Target, an XRE family transcriptional regulator from Actinomycetes: MVTEQNSPHERWVPGAGRDNEEVRAGREEARLAFELGTAVRKRRLALGLTQEELARRAGLTQPALSRLESGGPTPTIGVLDRLAHALGAKLKVEFTDAA

Starting nanobody: EVQLVESGGGLVQAGGFLRLSCELRGSISGLKTMAWFRQAPGKEREFVAGMDRDADYAEFVKGRFTISRDNAKSTVYLQMSSLKPEDTAIYFCARSDDGLLLTFPEDYDYWGRGTQVTVSS

The predicted pose of the binder on its target:
């Protein structure tokens, strides 16, 4: 027998069950973009390069590089590899266990 | 199945104006990163102007060209003013799936056939 809905006091929490994966995936993507941008910025500054010069070397506009360094759009692997080369670095991609 | 269709090229006198249009056709959503390149006879294809979220321009066209987009029409425009004979070239529209404005032709996945712009003295 299905119990009547006597739970108007119990609010369904959005994202508690159905949206957690989408929210977590979005936050993880943003975190990764921020980490990438930070790494690019740190290495650029260590080399004494301006954003304009690094952008020119990597085939980006300077505003695009600025957004990338601030955690904006994620570049393709090809663009990442070119950035790494311009920074005197190697691009290394690994999959690690989550646990 | 993805097609870029340029229009608006032609012959114009120095100091004149042209507006190029590039319509994105096909089963793909959104303009994303769009750019105009140009190629004069005997020269390499070079970046002119582009737009990911913001517009940016090659130094040689700053202040004279304006890129804009109409998402409802899936169209990007290049408004060209104060045209000079050295602007004579075939102008190509290009699109990249990357979210960044790229200046190398090799980074663009889709290309139009180009439209001729000829600026006479």
């Amino acid at each position: 027998m299905v119990t009547e809905q006597n739970s108007p006091h119990e609010r369904w929490v959005p994202g508690a069950g159905r949206d957690n994966e989408e929210v977590r995936a979005g936050r993880e993507e943003a975190r990764l973009a921020f980490e990438l941008g930070t790494a690019v910025r740190k290495r650029r500054l260590a080399l004494g390069l301006t954003q304009e010069e690094l952008a020119r070397r990597a085939g980006l506009t300077q505003p695009a590089l600025s957004r990338l360094e601030s955690g904006g759009p994620t570049p393709t692997i090809g663009v990442l590899d070119r950035l790494a080369h311009a920074l005197g670095a190697k691009l290394k991609v690994e999959f690690t266990d989550a646990a | 199945e993805v097609q870029l269709v340029e229009s608006g090229g032609g012959l114009v006198q120095a100091g004149g104006f042209l507006r190029l249009s590039c319509e994105l056709r096909g089963s793909i959503s959104g303009l994303k990163t769009m750019a105009w390149f140009r190629q004069a006879p005997g020269k390499e294809r070079e970046f002119v102007a582009g737009m990911d979220r913001d517009a940016d321009y090659a130094e040689f066209v700053k202040g004279r060209f304006t890129i804009s987009r109409d998402n409802a029409k899936s169209t990007v425009y290049l408004q060209m003013s104060s045209l000079k004979p050295e602007d004579t070239a075939i102008y190509f529209c290009a699109r990249s799936d990357d979210g960044l404005l790229l200046t190398f032709p090799e980074d663009y996945d889709y290309w139009g056939r180009g439209t001729q712009v000829t600026v006479s003295s």

The site comprised target helix residues R56–A58, P63, A64, R67, V79 and R82, together with the loop segments G59–T61 and P73–T76. Numbering is sequential along each chain, without an antibody numbering scheme. All structures and changes in binding were computed, and none was tested experimentally.

In the starting model, the binder's CDR3 ran along target G59–T61, forming backbone hydrogen bonds through L101 and T103. Binder L100, L102 and F104 supplied nonpolar contacts, D98 hydrogen-bonded to target T76, and D107 paired with target R82. In CDR2, D52 and D54 formed salt bridges with target R67, and D56 lay against target T61 and P63. Framework residue F47 also touched T61. Each step was compared with the parent sequence, meaning the best design up to that point.

## Step 1: D54S/G99I/L102G

D54S/G99I/L102G ranked worse and was discarded. In the parent, binder D54 paired with target R67, G99 grazed target P73, and L102 rested on target V79. The variant could not be docked reliably, so its contacts were unknown. Losing a charge pair and a hydrophobic side chain could each have contributed.

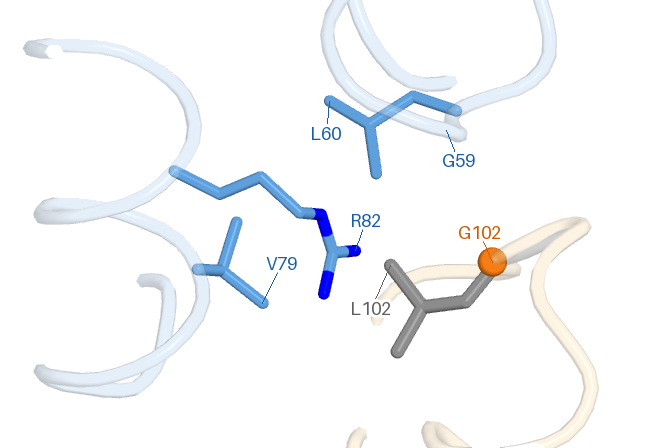
L102G near target G59, L60, V79 and R82, with the old side chain in gray, the new in orange and target residues in blue. In every panel, a dashed line is a polar contact in that particular model; the text follows the consensus of the predictions, so the two can differ.

## Step 2: D98M/T103N

Predicted affinity decreased sharply with D98M/T103N, and no dependable complex emerged. Methionine could not reproduce the hydrogen bonds from binder D98 to target T76. Asparagine removed the β-branched shape of T103, which packed on target T61 while its backbone bonded to G59. Either loss may have mattered.

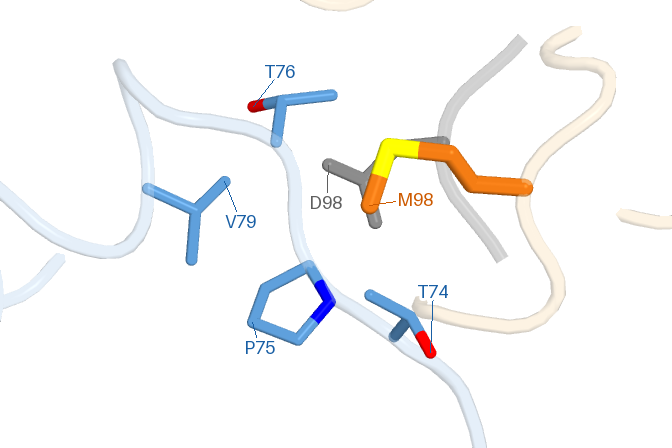
D98M beside target T74, P75, T76 and V79.

## Step 3: G99P/L100N

G99P/L100N was expected to enhance affinity and became the parent sequence. Binder P99 packed against target P73, which glycine had only brushed. N100 exchanged leucine's contacts with target L60, A64, P73 and P75 for a hydrogen bond to the P73 backbone, and binder D98 gained contact with P75. Proline may have stiffened CDR3 while the amide satisfied an exposed backbone group, but their contributions were not separated.

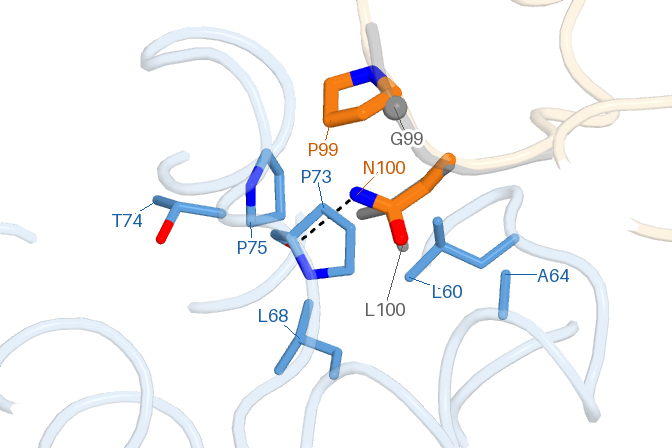
L100N and G99P among target L60, A64, L68 and P73–P75.

## Step 4: N100R/L102Y

The calculation strongly disfavored N100R/L102Y. Binder N100 had bonded to the backbone of target P73, and L102 had sat against target L60 and V79. Both replacements were larger and may have crowded these positions, although the model was too uncertain to show this.

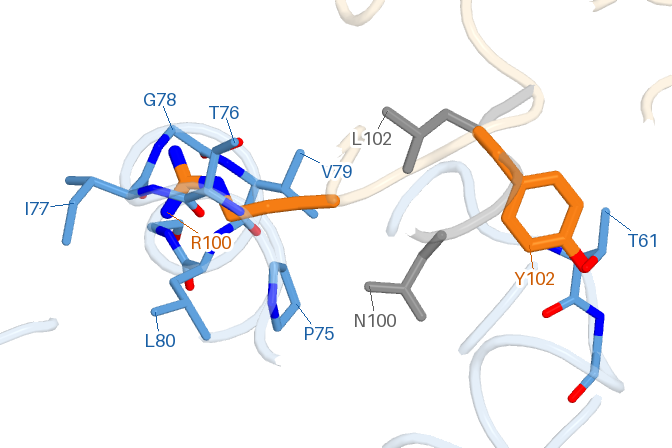
N100R/L102Y laid onto the parent's pose, near target T61, Q62 and P75–D81.

## Step 5: D98K/L101I/D107S

D98K/L101I/D107S ranked better and was carried forward. Binder K98 still packed on target T76 but lost aspartate's hydrogen bonds and P75 contact. I101 preserved the backbone bond and packing with target T61, while S107 gave up the salt bridge to target R82.

These local changes did not explain the gain, which may have come from adjustments elsewhere. Binder D56 replaced D52 as a salt-bridge partner of target R67, D54 packed against that arginine, and binder R53 no longer held its positive charge close to it. Binder N100 also reached target L60, whereas P99 lost contact with P73.

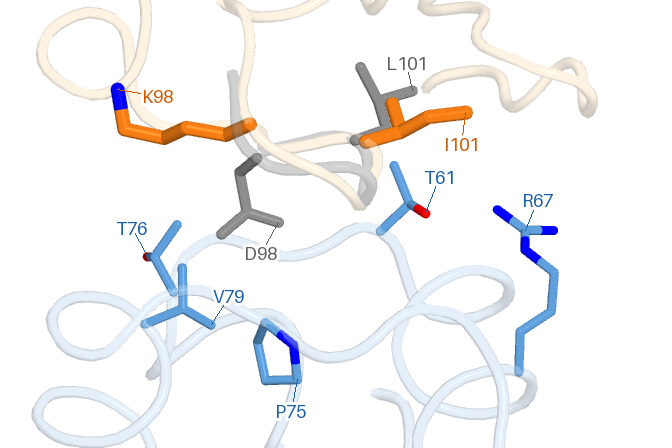
L101I and D98K with target T61, R67, P75, T76 and V79.

## Step 6: D56N/T103V

D56N/T103V was expected to reduce affinity greatly, and its binding mode was unresolved. Binder D56 had hydrogen-bonded to target T61, packed on T61 and P63, and paired with R67. Asparagine has a similar shape but lacks the charge for that pairing. Valine likewise resembled T103, which lay along target G59–T61, but lacked its hydroxyl. This step alone could not distinguish the two losses.

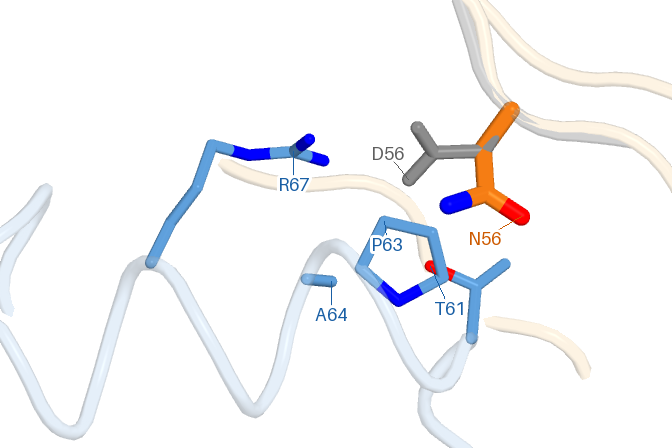
D56N laid onto the parent's pose, near target T61, P63, A64 and R67.

## Step 7: K98G/I101V

K98G/I101V left predicted affinity essentially unchanged, and the parent was retained. Binder G98 made only marginal contact with target T76, V101 kept the backbone bond and packing with target T61, and P99 regained contact with target P73. The lysine side chain therefore appeared dispensable, and a smaller β-branched residue seemed adequate at 101.

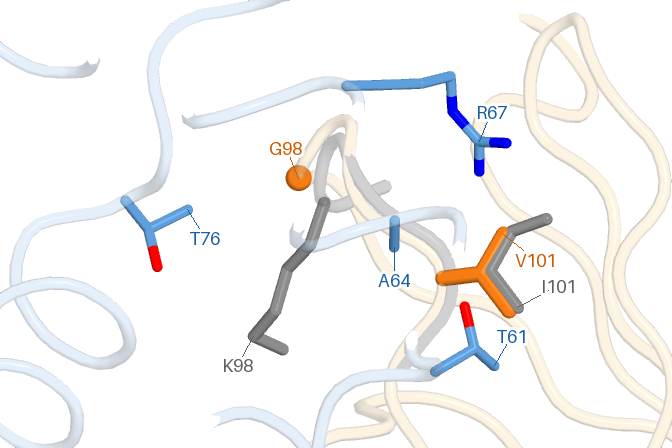
I101V and K98G with target T61, A64, R67 and T76.

## Step 8: I101L/L102F

I101L/L102F ranked far worse, yielding no trustworthy placement. Leucine at binder position 101 had made the same target T61 contacts as isoleucine in earlier designs, so phenylalanine was the likelier cause. Its rigid ring may have fitted poorly where L102 met target L60 and V79.

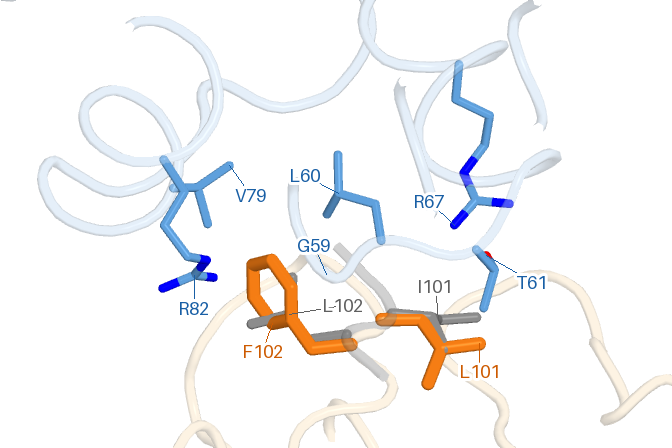
L102F and I101L near target G59–T61, R67, V79 and R82.

## Step 9: N100L/I101L/F104Y

A large decrease in predicted affinity followed N100L/I101L/F104Y, and the new contacts could not be assigned. Leucine could not maintain the side-chain hydrogen bond from binder N100 to target P73. Tyrosine added a hydroxyl to the F104 ring, which had rested on target A58, G59 and R82. Both leucines had been accommodated in the starting design, implicating either tyrosine or the changed sequence around them.

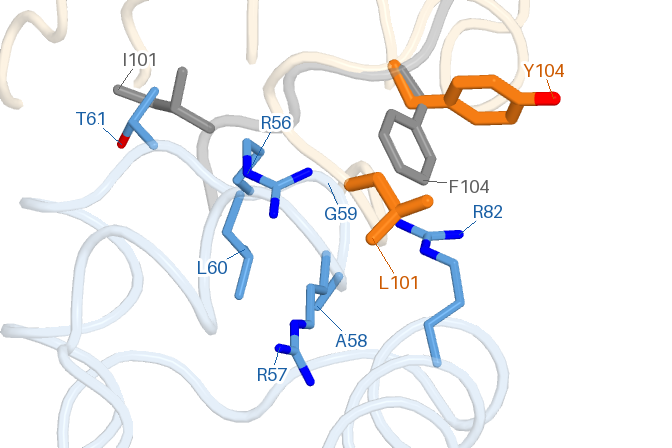
F104Y and I101L laid onto the parent's pose, near target R56–T61 and R82.

## Step 10: F104W/S107Y

F104W/S107Y was heavily disfavored by the calculation, with no reliable complex. Binder F104 had covered target A58, G59 and R82, while S107 scarcely reached R82. Aromatic rings can stack on arginine, but enlarging both side chains may have exceeded the space available.

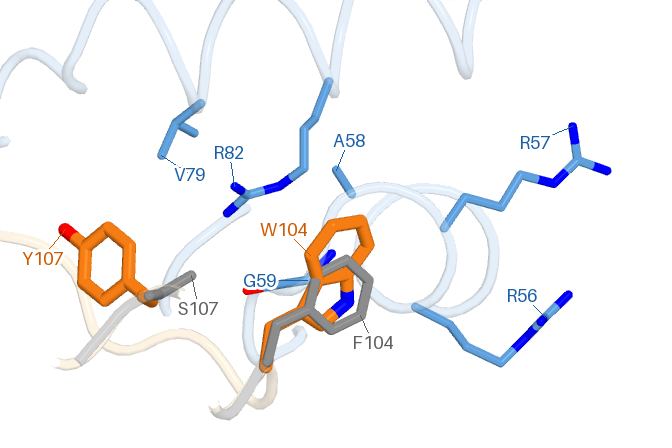
F104W/S107Y laid onto the parent's pose, near target R56–G59, V79 and R82.

## Step 11: P99V/L102Y/T103L

Predicted affinity fell steeply for P99V/L102Y/T103L, whose position on the target was uncertain. The replacements removed the binder proline touching target P75, again placed a ring at 102 facing target L60 and V79, and lengthened the side chain at 103 beside G59–T61. Every variant with an aromatic residue at 102 had fared poorly, although always with other replacements.

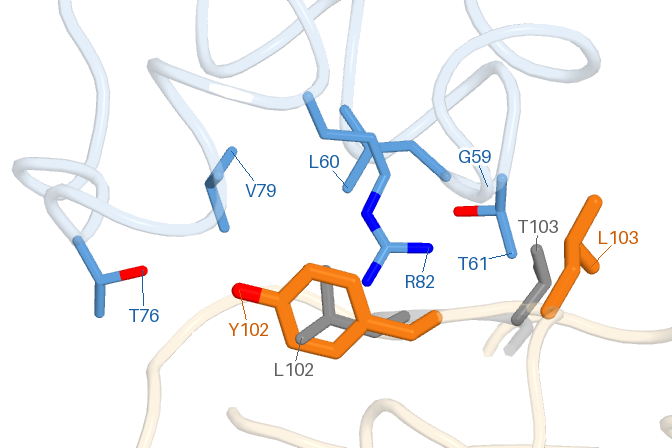
T103L and L102Y near target G59–T61, T76, V79 and R82.

## Step 12: D56E/N100R/I101W

D56E/N100R/I101W ranked much worse than the parent and gave no convincing binding mode. Glutamate retained the charge of binder D56 but extended its reach, possibly disturbing the contacts with target T61 and R67. Arginine and tryptophan added considerable bulk where N100 met target P73 and I101 met T61. No single cause could be identified.

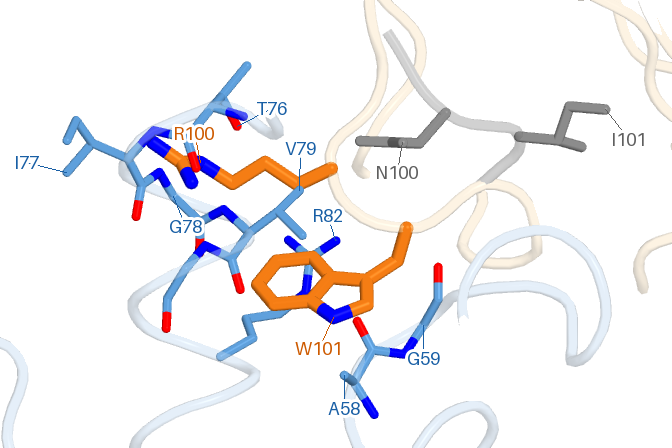
I101W and N100R laid onto the parent's pose, near target A58, G59, T76–L80 and R82.

## Step 13: D54Y/N100L

D54Y/N100L was expected to lower affinity substantially. Tyrosine removed the charge with which binder D54 paired with target R67, and leucine removed the amide that bonded to target P73. The model was too uncertain to reveal any compensating packing, but the outcome was consistent with a preference for both polar interactions.

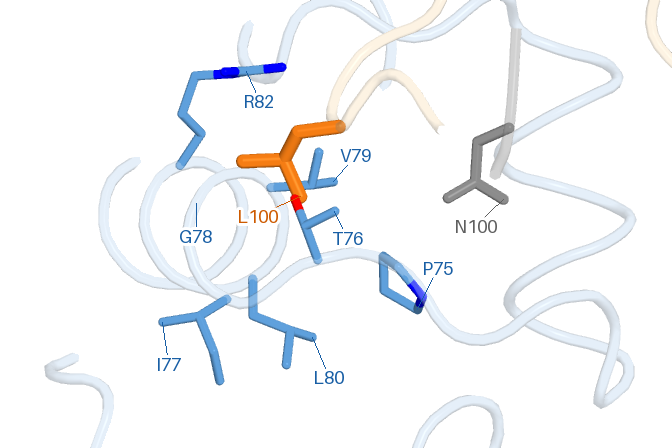
N100L laid onto the parent's pose, near target P75–L80 and R82.

## Step 14: T103V/S107D

The calculation favored T103V/S107D, which became the parent sequence. Binder D107 restored the salt bridge to target R82. V103 lost threonine's additional hydrogen bond to target G59 but kept the backbone-to-backbone bond and packed along G59, L60 and T61. The restored charge pair and the nonpolar packing could both have helped. Since valine was tolerated here, D56N became the likelier cause of the decline in step 6, although the residue at 107 also differed.

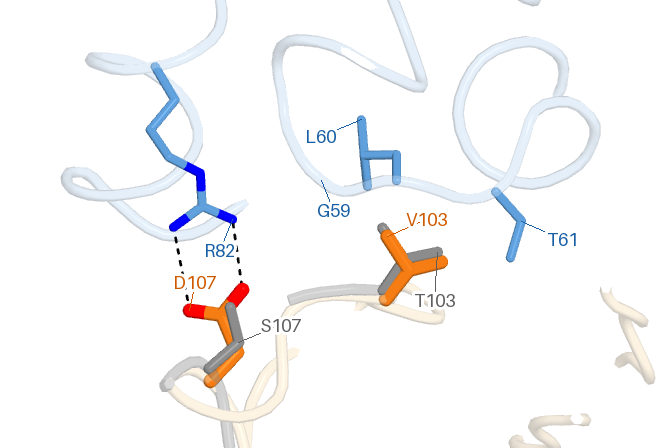
T103V and S107D with target G59–T61 and R82.

## Step 15: F104Y/D107I

F104Y/D107I caused a marked drop in predicted affinity, leaving the complex poorly defined. Isoleucine could not sustain the salt bridge from binder D107 to target R82. Because serine had been tolerated at 107, charge loss alone seemed an incomplete explanation. The bulk of isoleucine, or the tyrosine hydroxyl near target A58 and G59, may have added to the cost.

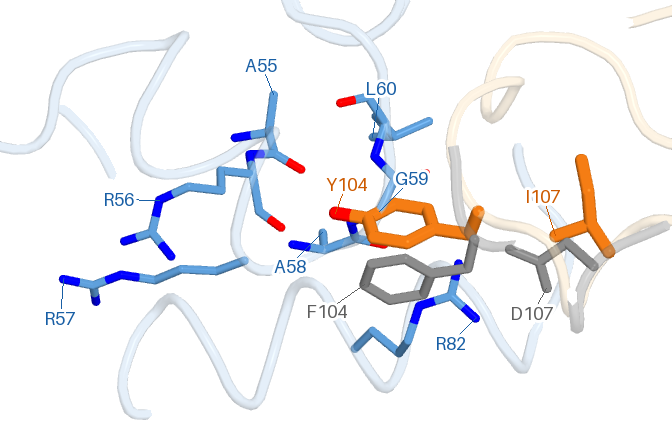
F104Y/D107I laid onto the parent's pose, near target A55–L60 and R82.

## Step 16: N100L/F104P

N100L/F104P ranked far below the parent and could not be placed with confidence. Binder position 100 again lost the amide that bonded to target P73. Proline removed the F104 ring from target A58, G59 and R82, and may also have distorted the backbone next to the bond between V103 and G59.

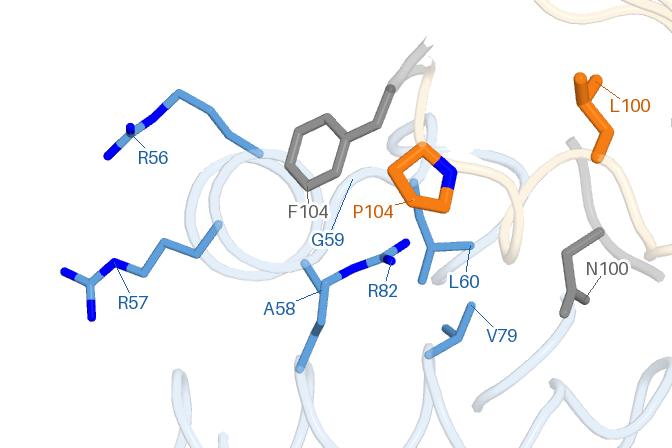
N100L/F104P laid onto the parent's pose, near target R56–L60, V79 and R82.

## Final design and preferences of the site

The best design came from step 14: EVQLVESGGGLVQAGGFLRLSCELRGSISGLKTMAWFRQAPGKEREFVAGMDRDADYAEFVKGRFTISRDNAKSTVYLQMSSLKPEDTAIYFCARSDKPNILVFPEDYDYWGRGTQVTVSS

It differed from the start by D98K/G99P/L100N/L101I/T103V, with D107 replaced and later restored. It ranked far better than the starting nanobody, and its interface was predicted with confidence.

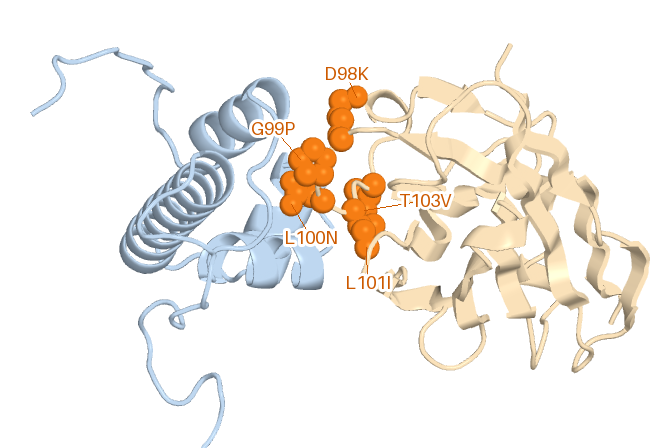
The final complex, with the target in pale blue, the binder in pale orange and side chains that differ from the start as orange spheres.

The predictions favored a CDR3 that bonded to the backbone of target G59 and T61 through binder positions 103 and 101. Compact side chains suited both: isoleucine, valine or, in earlier designs, leucine at 101, and valine or threonine at 103. Beside these, L102 covered target L60 and V79, and F104 covered A58, G59 and R82. Proline at 99 and asparagine at 100 together suited the target's P73–P75 loop, whereas position 98 appeared permissive.

Around this core, the calculation favored aspartates facing the target's arginines: binder D54 and D56 at R67, and D107 at R82, although the last could be given up. Variants ranked worse when they altered D54 or D56, abandoned N100, put glycine or a ring at 102, lengthened 103, replaced F104, or placed a bulky residue at 101 or 107. Because every step combined replacements, these features to avoid were inferred from patterns across variants and were not established individually.